Interviewer: What surface does this minibinder cover on its target, a PARP-type domain-containing protein from Aspergillus?

The target sequence: MPSYRLEQASTGRAGCQNKECKDEKVKIAKGELRLGTWVDTERIQAFFWRHWGCVTPRIIASLNENLGDDDEKDYEQLDGFEDLTPENQEKVKKALEQGHVDDKEWKGDIEMNRPGKNGFRKRGSKKKTAAAEVCLTITTM

The starting binder: SIEDMSFNEIIRALRRLRAGVSPKFIRELREWGEHLDDDEREAFMKALKKLIRELREEERRARRRNQ

Structure prediction before any mutation:
Amino acid sequence: MPSYRLEQASTGRAGCQNKECKDEKVKIAKGELRLGTWVDTERIQAFFWRHWGCVTPRIIASLNENLGDDDEKDYEQLDGFEDLTPENQEKVKKALEQGHVDDKEWKGDIEMNRPGKNGFRKRGSKKKTAAAEVCLTITTM
Amino acid sequence: SIEDMSFNEIIRALRRLRAGVSPKFIRELREWGEHLDDDEREAFMKALKKLIRELREEERRARRRNQ
Repeated sequence: MPSYRLEQASTGRAGCQNKECKDEKVKIAKGELRLGTWVDTERIQAFFWRHWGCVTPRIIASLNENLGDDDEKDYEQLDGFEDLTPENQEKVKKALEQGHVDDKEWKGDIEMNRPGKNGFRKRGSKKKTAAAEVCLTITTM
Repeated sequence: SIEDMSFNEIIRALRRLRAGVSPKFIRELREWGEHLDDDEREAFMKALKKLIRELREEERRARRRNQ
């Protein structure tokens, strides 16, 4: 049921719904490619925005489902796609074809930026601090 | 408190606000809960909590008018 919208951000004031961005209060910069999830219910209609680099492979799969399974996708059916710069249009097309955003744009662990994955960090890893050299990862248990 | 509510607690609270909530809306909430990712769901829950506050305030005003 989710509908999506693509745009270059008109201001730098919108927050990102990614948990790490939200916790650090990181905003989406003016002009930056962003994806909005449109929630439409009887009482609530709202966009929930995130940086393009915070768009997970699960969301890319959801966008592809909205376009259908045919060999020839009509990218202009994506709300806001036709208003993007040619550069951003190519970023979106590439992501939809490969099933994930480009690794250089992705903000999470590379291993999680592949079709079928959901989330940003590999399970059991929280490499937020320099104390990551603890003996935890040496054991396979 | 409202801020600590789980998704199921939000649904229960909305059901108790009979004048403002339809069975259709409750079905929509459950469907959206299944389709949104965790981050989107958290944002949606924040909007629902705001709605609960507004509806409870309206009920308080209605009771005062009927005194």

Designer: It covers strands bearing target T37, V39, F48 and R50, the loop from T41 to I44, and the chain's beginning at M1 and P2. The 67-residue binder meets them mainly with its second and third helices. The structures here are computed, and every effect on binding is a prediction, not a measurement.

Interviewer: Give me a call on the binder mutant E28Y, D37E, E40D and F44Y: keep, cut, or indifferent?

Designer: Cut; predicted binding worsens greatly. Originally, binder E28 hydrogen-bonds to the target's E42 backbone, D37 pairs with target R50, E40 hydrogen-bonds to target T37, and F44 sits among target V39, T41, I44 and F48. The mutant cannot be placed reliably, and no single mutation can be blamed.

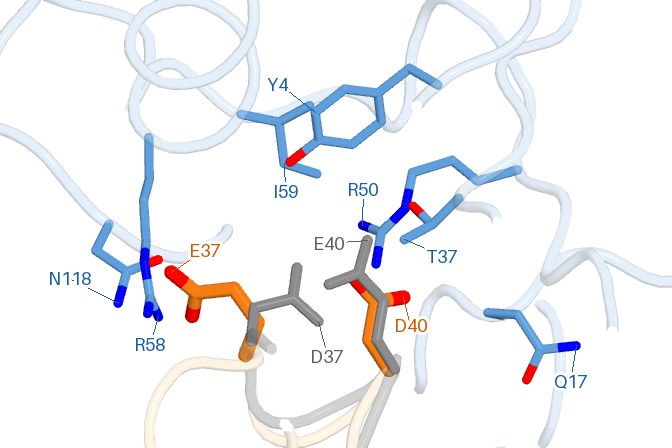
D37E and E40D overlaid on the earlier pose near target T37 and R50, with old side chains gray, new ones orange and target residues blue. Here and below, any dashes link polar atoms that lie close in one sampled model; the text counts only contacts that most of the models share.

Interviewer: Do V21I, H35F and L51E undermine what the current lead does well?

Designer: No, the mutant is predicted to keep pace. Binder I21 makes fuller contact with target R43, and E51 adds a salt bridge to that arginine. However, binder F35 loses the histidine's contact with target P2, and W32 loses target T41. Gains and losses may cancel, and the starting design stays.

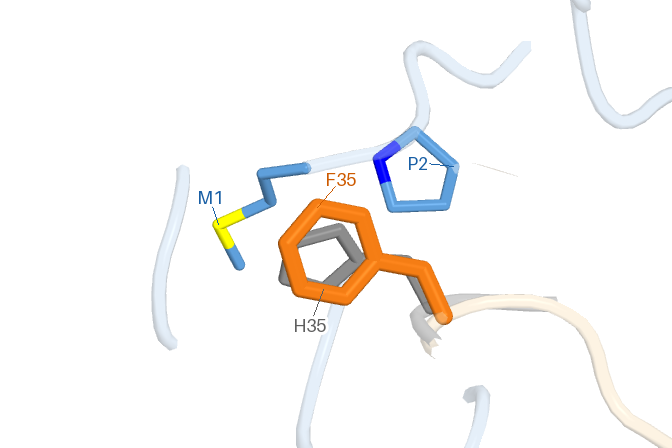
H35F beside target M1 and P2.

Interviewer: Would a mutant with D37A, D39N, E42K and A47N be preferred over the current lead?

Designer: No, the lead is predicted to bind far better. The mutations remove acidic side chains, including binder D37 and E42, which form salt bridges with target R50 and K22. They also put a polar amide where binder A47 meets target I44. Either could hurt, but there is no dependable pose to tell us.

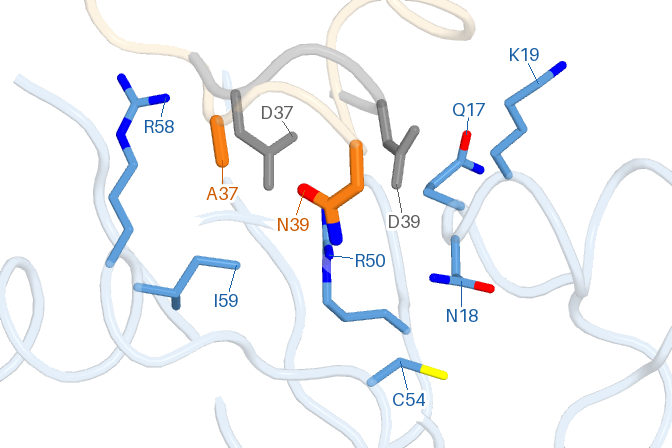
D39N and D37A overlaid on the earlier pose near target N18 and R50.

Interviewer: Do F25L, E40R, A47R and L51Q give better affinity?

Designer: No, much poorer predicted affinity. In the lead, binder F25 and L51 rest against target R43, E40 bonds to target T37, and A47 touches target I44. Adding arginines near a surface already carrying R43 and R50 may cause repulsion, though the mutant's placement is too uncertain to confirm that.

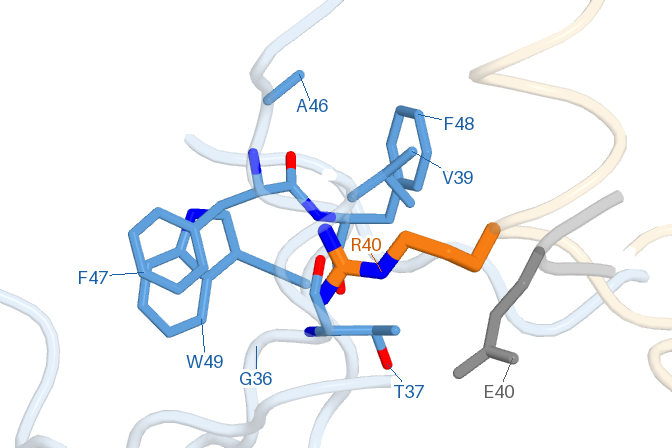
E40R overlaid on the earlier pose near target T37, V39 and F48.

Interviewer: Tighter or looser after F25M, E34D and E40I?

Designer: Tighter, by prediction, so this becomes the current lead. Binder I40 trades the hydrogen bond to target T37 for packing across Q17, T37, F48 and R50. Binder M25 retains only target R43, and D34 loses a glancing contact with target R58. The broader nonpolar packing at position 40 may explain the gain, but the mutations arrive together.

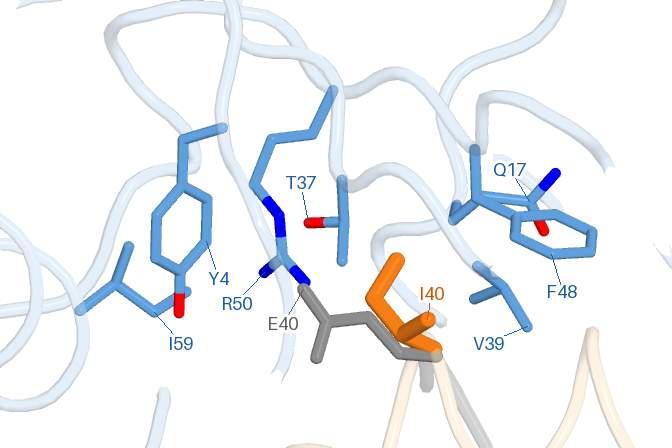
E40I among target Q17, T37, F48 and R50.

Interviewer: Keep, cut, or indifferent on M25F, F44V, A47F and L51A?

Designer: Cut; modelled binding is far weaker, with no trustworthy pose. In the lead, binder M25 and L51 touch target R43, while F44 and A47 meet target I44. Shrinking binder positions 44 and 51 while enlarging 47 could spoil the fit around that loop, although the individual effects are unresolved.

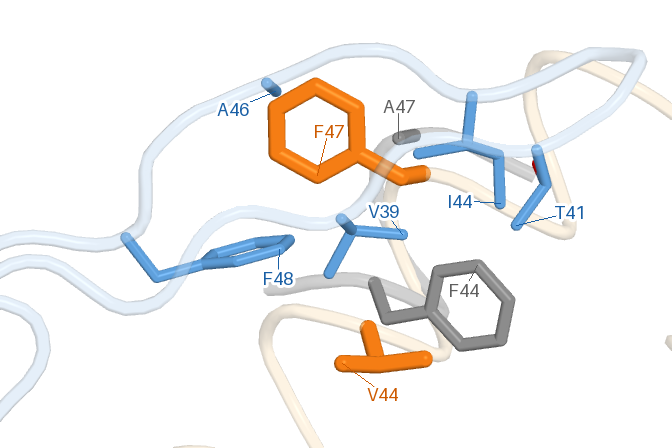
F44V and A47F near target V39, I44 and F48.

Interviewer: Do I40Q, A43Q and A47V undermine the current lead?

Designer: Yes, predicted binding weakens. Binder Q40 hydrogen-bonds to target T37 but gives up the isoleucine's contacts with Q17 and F48. Binder Q43 exchanges target Q17 for K22, and V47 stays against target I44. The binder also shifts, losing the hydrogen bonds from its G20 and E28 to the target loop, which may outweigh the new contacts.

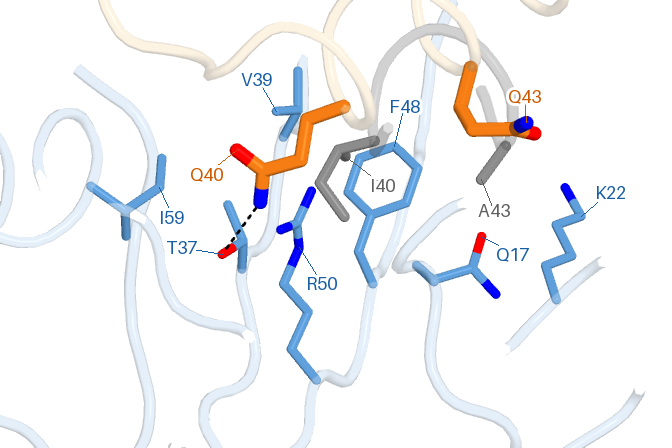
I40Q and A43Q near target Q17, K22, T37 and F48.

Interviewer: Would M25F alone be preferred over the current lead?

Designer: Yes, it is predicted to bind better, and it is carried forward. Methionine reaches only target R43, whereas the restored phenylalanine lies along T41, E42 and R43. Binder S22 also regains its hydrogen bond to target E42. A broad, rigid ring seems to suit this loop, so the earlier mutant containing F25M probably improves despite that mutation.

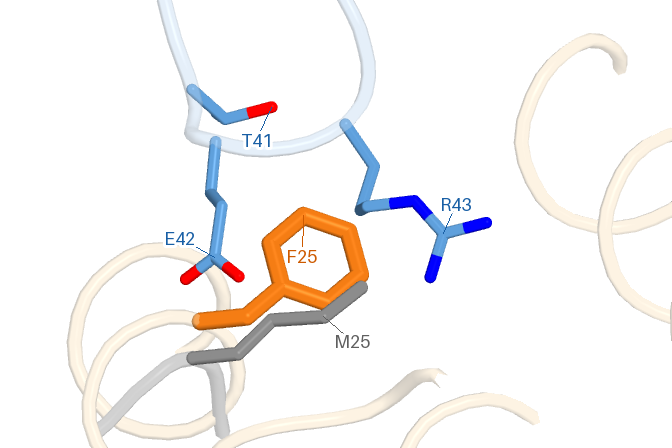
M25F beside target T41, E42 and R43.

Interviewer: Do W32T, D37M, I40E and A47L give better affinity than the current lead has?

Designer: Yes, far better predicted affinity, making this the new lead. Binder M37 gives up the aspartate's salt bridge to target R50 and settles against R58 and I59. Binder E40 now pairs with that R50 and hydrogen-bonds to target T37. Binder L47 reaches target I44 and F48, where alanine only grazes I44, while the smaller T32 keeps just target V39. Moving the charge pairing while adding nonpolar contact plausibly helps, but the credit belongs to the set.

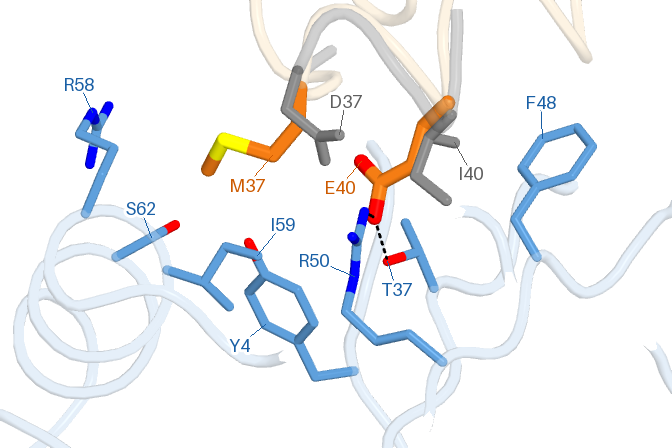
I40E and D37M near target T37, R50, R58 and I59.

Interviewer: Tighter or looser after S22T?

Designer: Neither, really, in the prediction. Serine and threonine both offer a hydroxyl, and either one at this binder loop position hydrogen-bonds to target E42. The extra methyl group appears to add nothing, so serine stays.

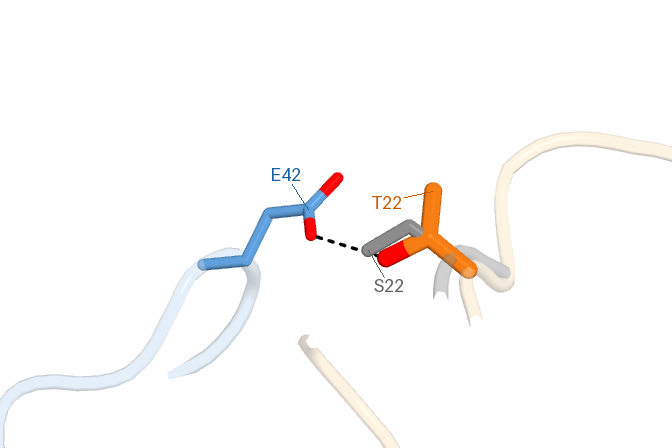
S22T beside target E42.

Interviewer: What is your call on A43P: keep, cut, or indifferent?

Designer: Cut; predicted binding worsens. Both residues touch target F48, so the contacts don't explain it. Binder position 43 lies in the third helix, and proline, lacking a backbone amide hydrogen, may disturb the helical geometry there.

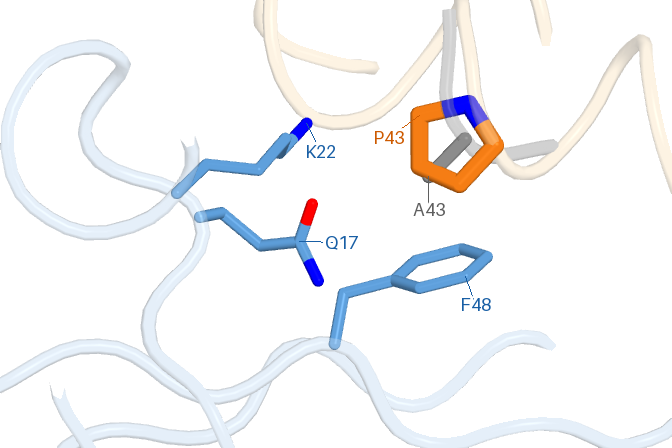
A43P near target Q17, K22 and F48.

Interviewer: Do F25I, M37F, D39L and F44W undermine the current lead?

Designer: Yes, severely, according to the prediction. Binder F25 loses its ring, and L39 cannot make the salt bridge that D39 forms with target R50. Larger side chains may also crowd the spots where binder M37 meets target R58 and I59, and F44 meets target V39, I44 and F48. With no credible pose, that remains inference.

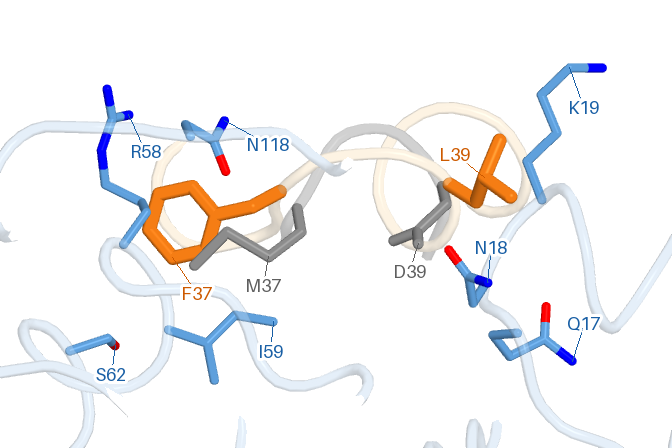
M37F and D39L near target Q17, R58 and I59.

Interviewer: Would H35F, D38P and L51E together be preferred for engaging the target?

Designer: No; neither mutant nor lead is expected to bind better. Binder F35 leaves target M1, keeps P2 and reaches Y4 and T37. Binder E51 adds a salt bridge to target R43, and P38 merely brushes target N118, where aspartate has no lasting contact. Binder L36 loses target P2, perhaps offsetting the additions.

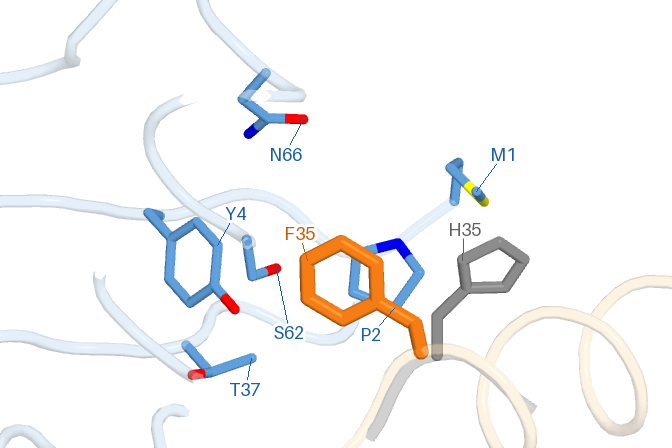
H35F near target P2, Y4 and T37.

Interviewer: Do R16G, H35F and L51E give better affinity?

Designer: No, about equal computed affinity. Binder position 16, in the first helix, has no stable contact either way. Binder F35 adds target Y4 and T37, and E51 again pairs with target R43. That bridge may only repay the cost of taking charged groups out of water, leaving no advantage over leucine's packing.

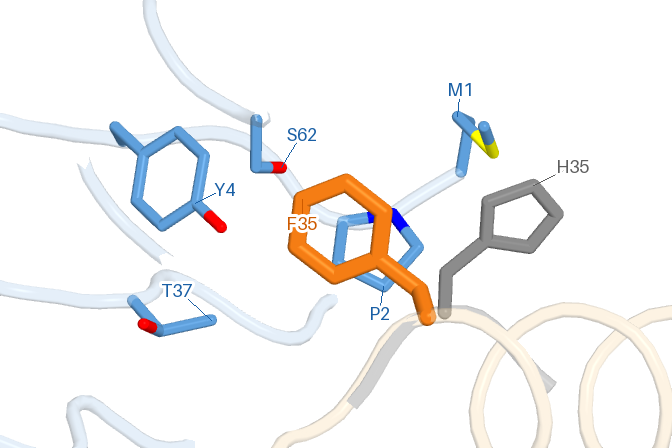
H35F beside target M1, P2, Y4 and T37.

Interviewer: Tighter or looser after P23D, H35F and R60E?

Designer: Neither, as modelled. Binder positions 23 and 60, in the second and third helices, make no persistent contact before or after. Binder F35 reaches more of the target than histidine does, but neighbouring L36 loses target P2 and V39.

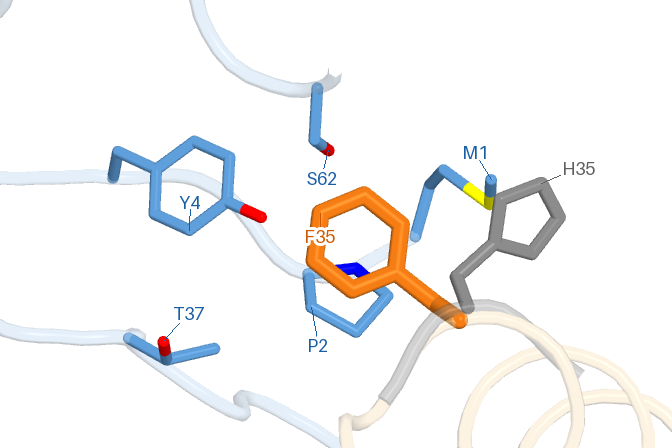
H35F with target M1, P2, Y4, T37 and S62.

Interviewer: And H35F by itself: keep, cut, or indifferent?

Designer: Indifferent; predicted binding is flat, so histidine stays. The phenylalanine keeps target M1 and P2 and adds Y4 and T37, while binder L36 again loses target P2 and V39. The mutation seems to redistribute packing without improving it, consistent with every mutant that contains it.

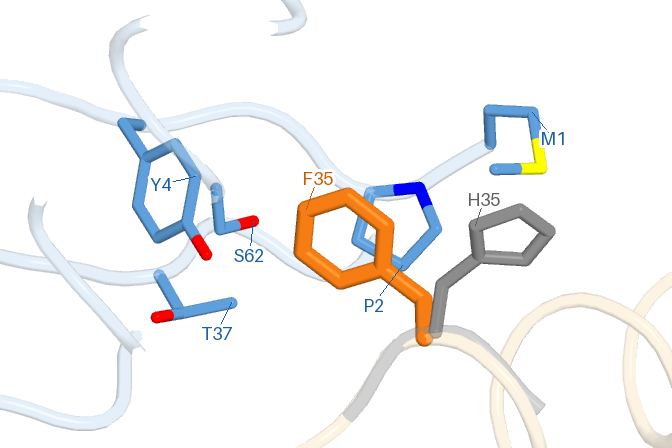
H35F alone near target M1, P2, Y4 and T37.

Interviewer: Which design comes out best overall?

Designer: The lead formed by W32T, D37M, I40E and A47L, which is predicted to bind far better than the start, with a confidently modelled interface. Because binder F25 and E40 are restored, its net mutations are W32T, E34D, D37M and A47L.

Its sequence: SIEDMSFNEIIRALRRLRAGVSPKFIRELRETGDHLMDDEREAFMKLLKKLIRELREEERRARRRNQ

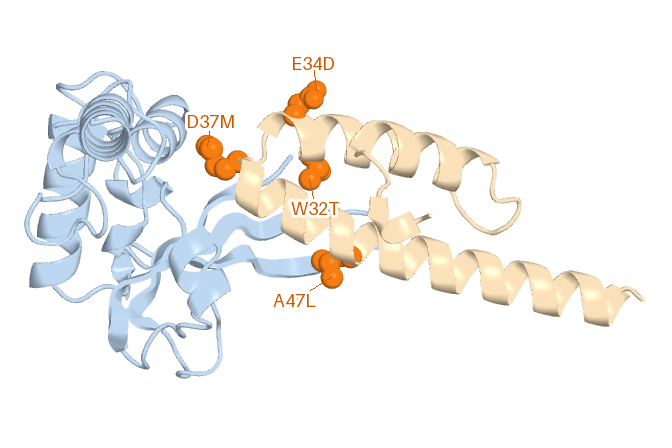
The whole final complex, with the target pale blue, the binder pale orange and side chains that differ from the start as orange spheres.

Interviewer: So what does this target want from a binder?

Designer: The predictions favor a nonpolar centre, with binder A43, F44 and L47 covering the patch formed by target V39, I44 and F48. Along the target's T41 to R43 loop, they prefer phenylalanine to methionine at binder position 25, accompanied by hydrogen bonds from binder G20, S22 and E28. In the best combination, acidic binder D39 and E40 pair with target R50, while flexible, nonpolar M37 meets target R58 and I59. Isoleucine at binder position 40 also appears in an improved design, so the choice there may depend on its neighbours.

There is latitude on the binder for serine or threonine at 22, histidine or phenylalanine at 35, and apparently leucine or glutamate at 51. The predictions argue against proline at binder position 43. With less certainty, because those mutations come in groups, they also discourage replacing binder F44, stripping acids that face the target's basic residues, and putting polar side chains at binder positions 43 and 47.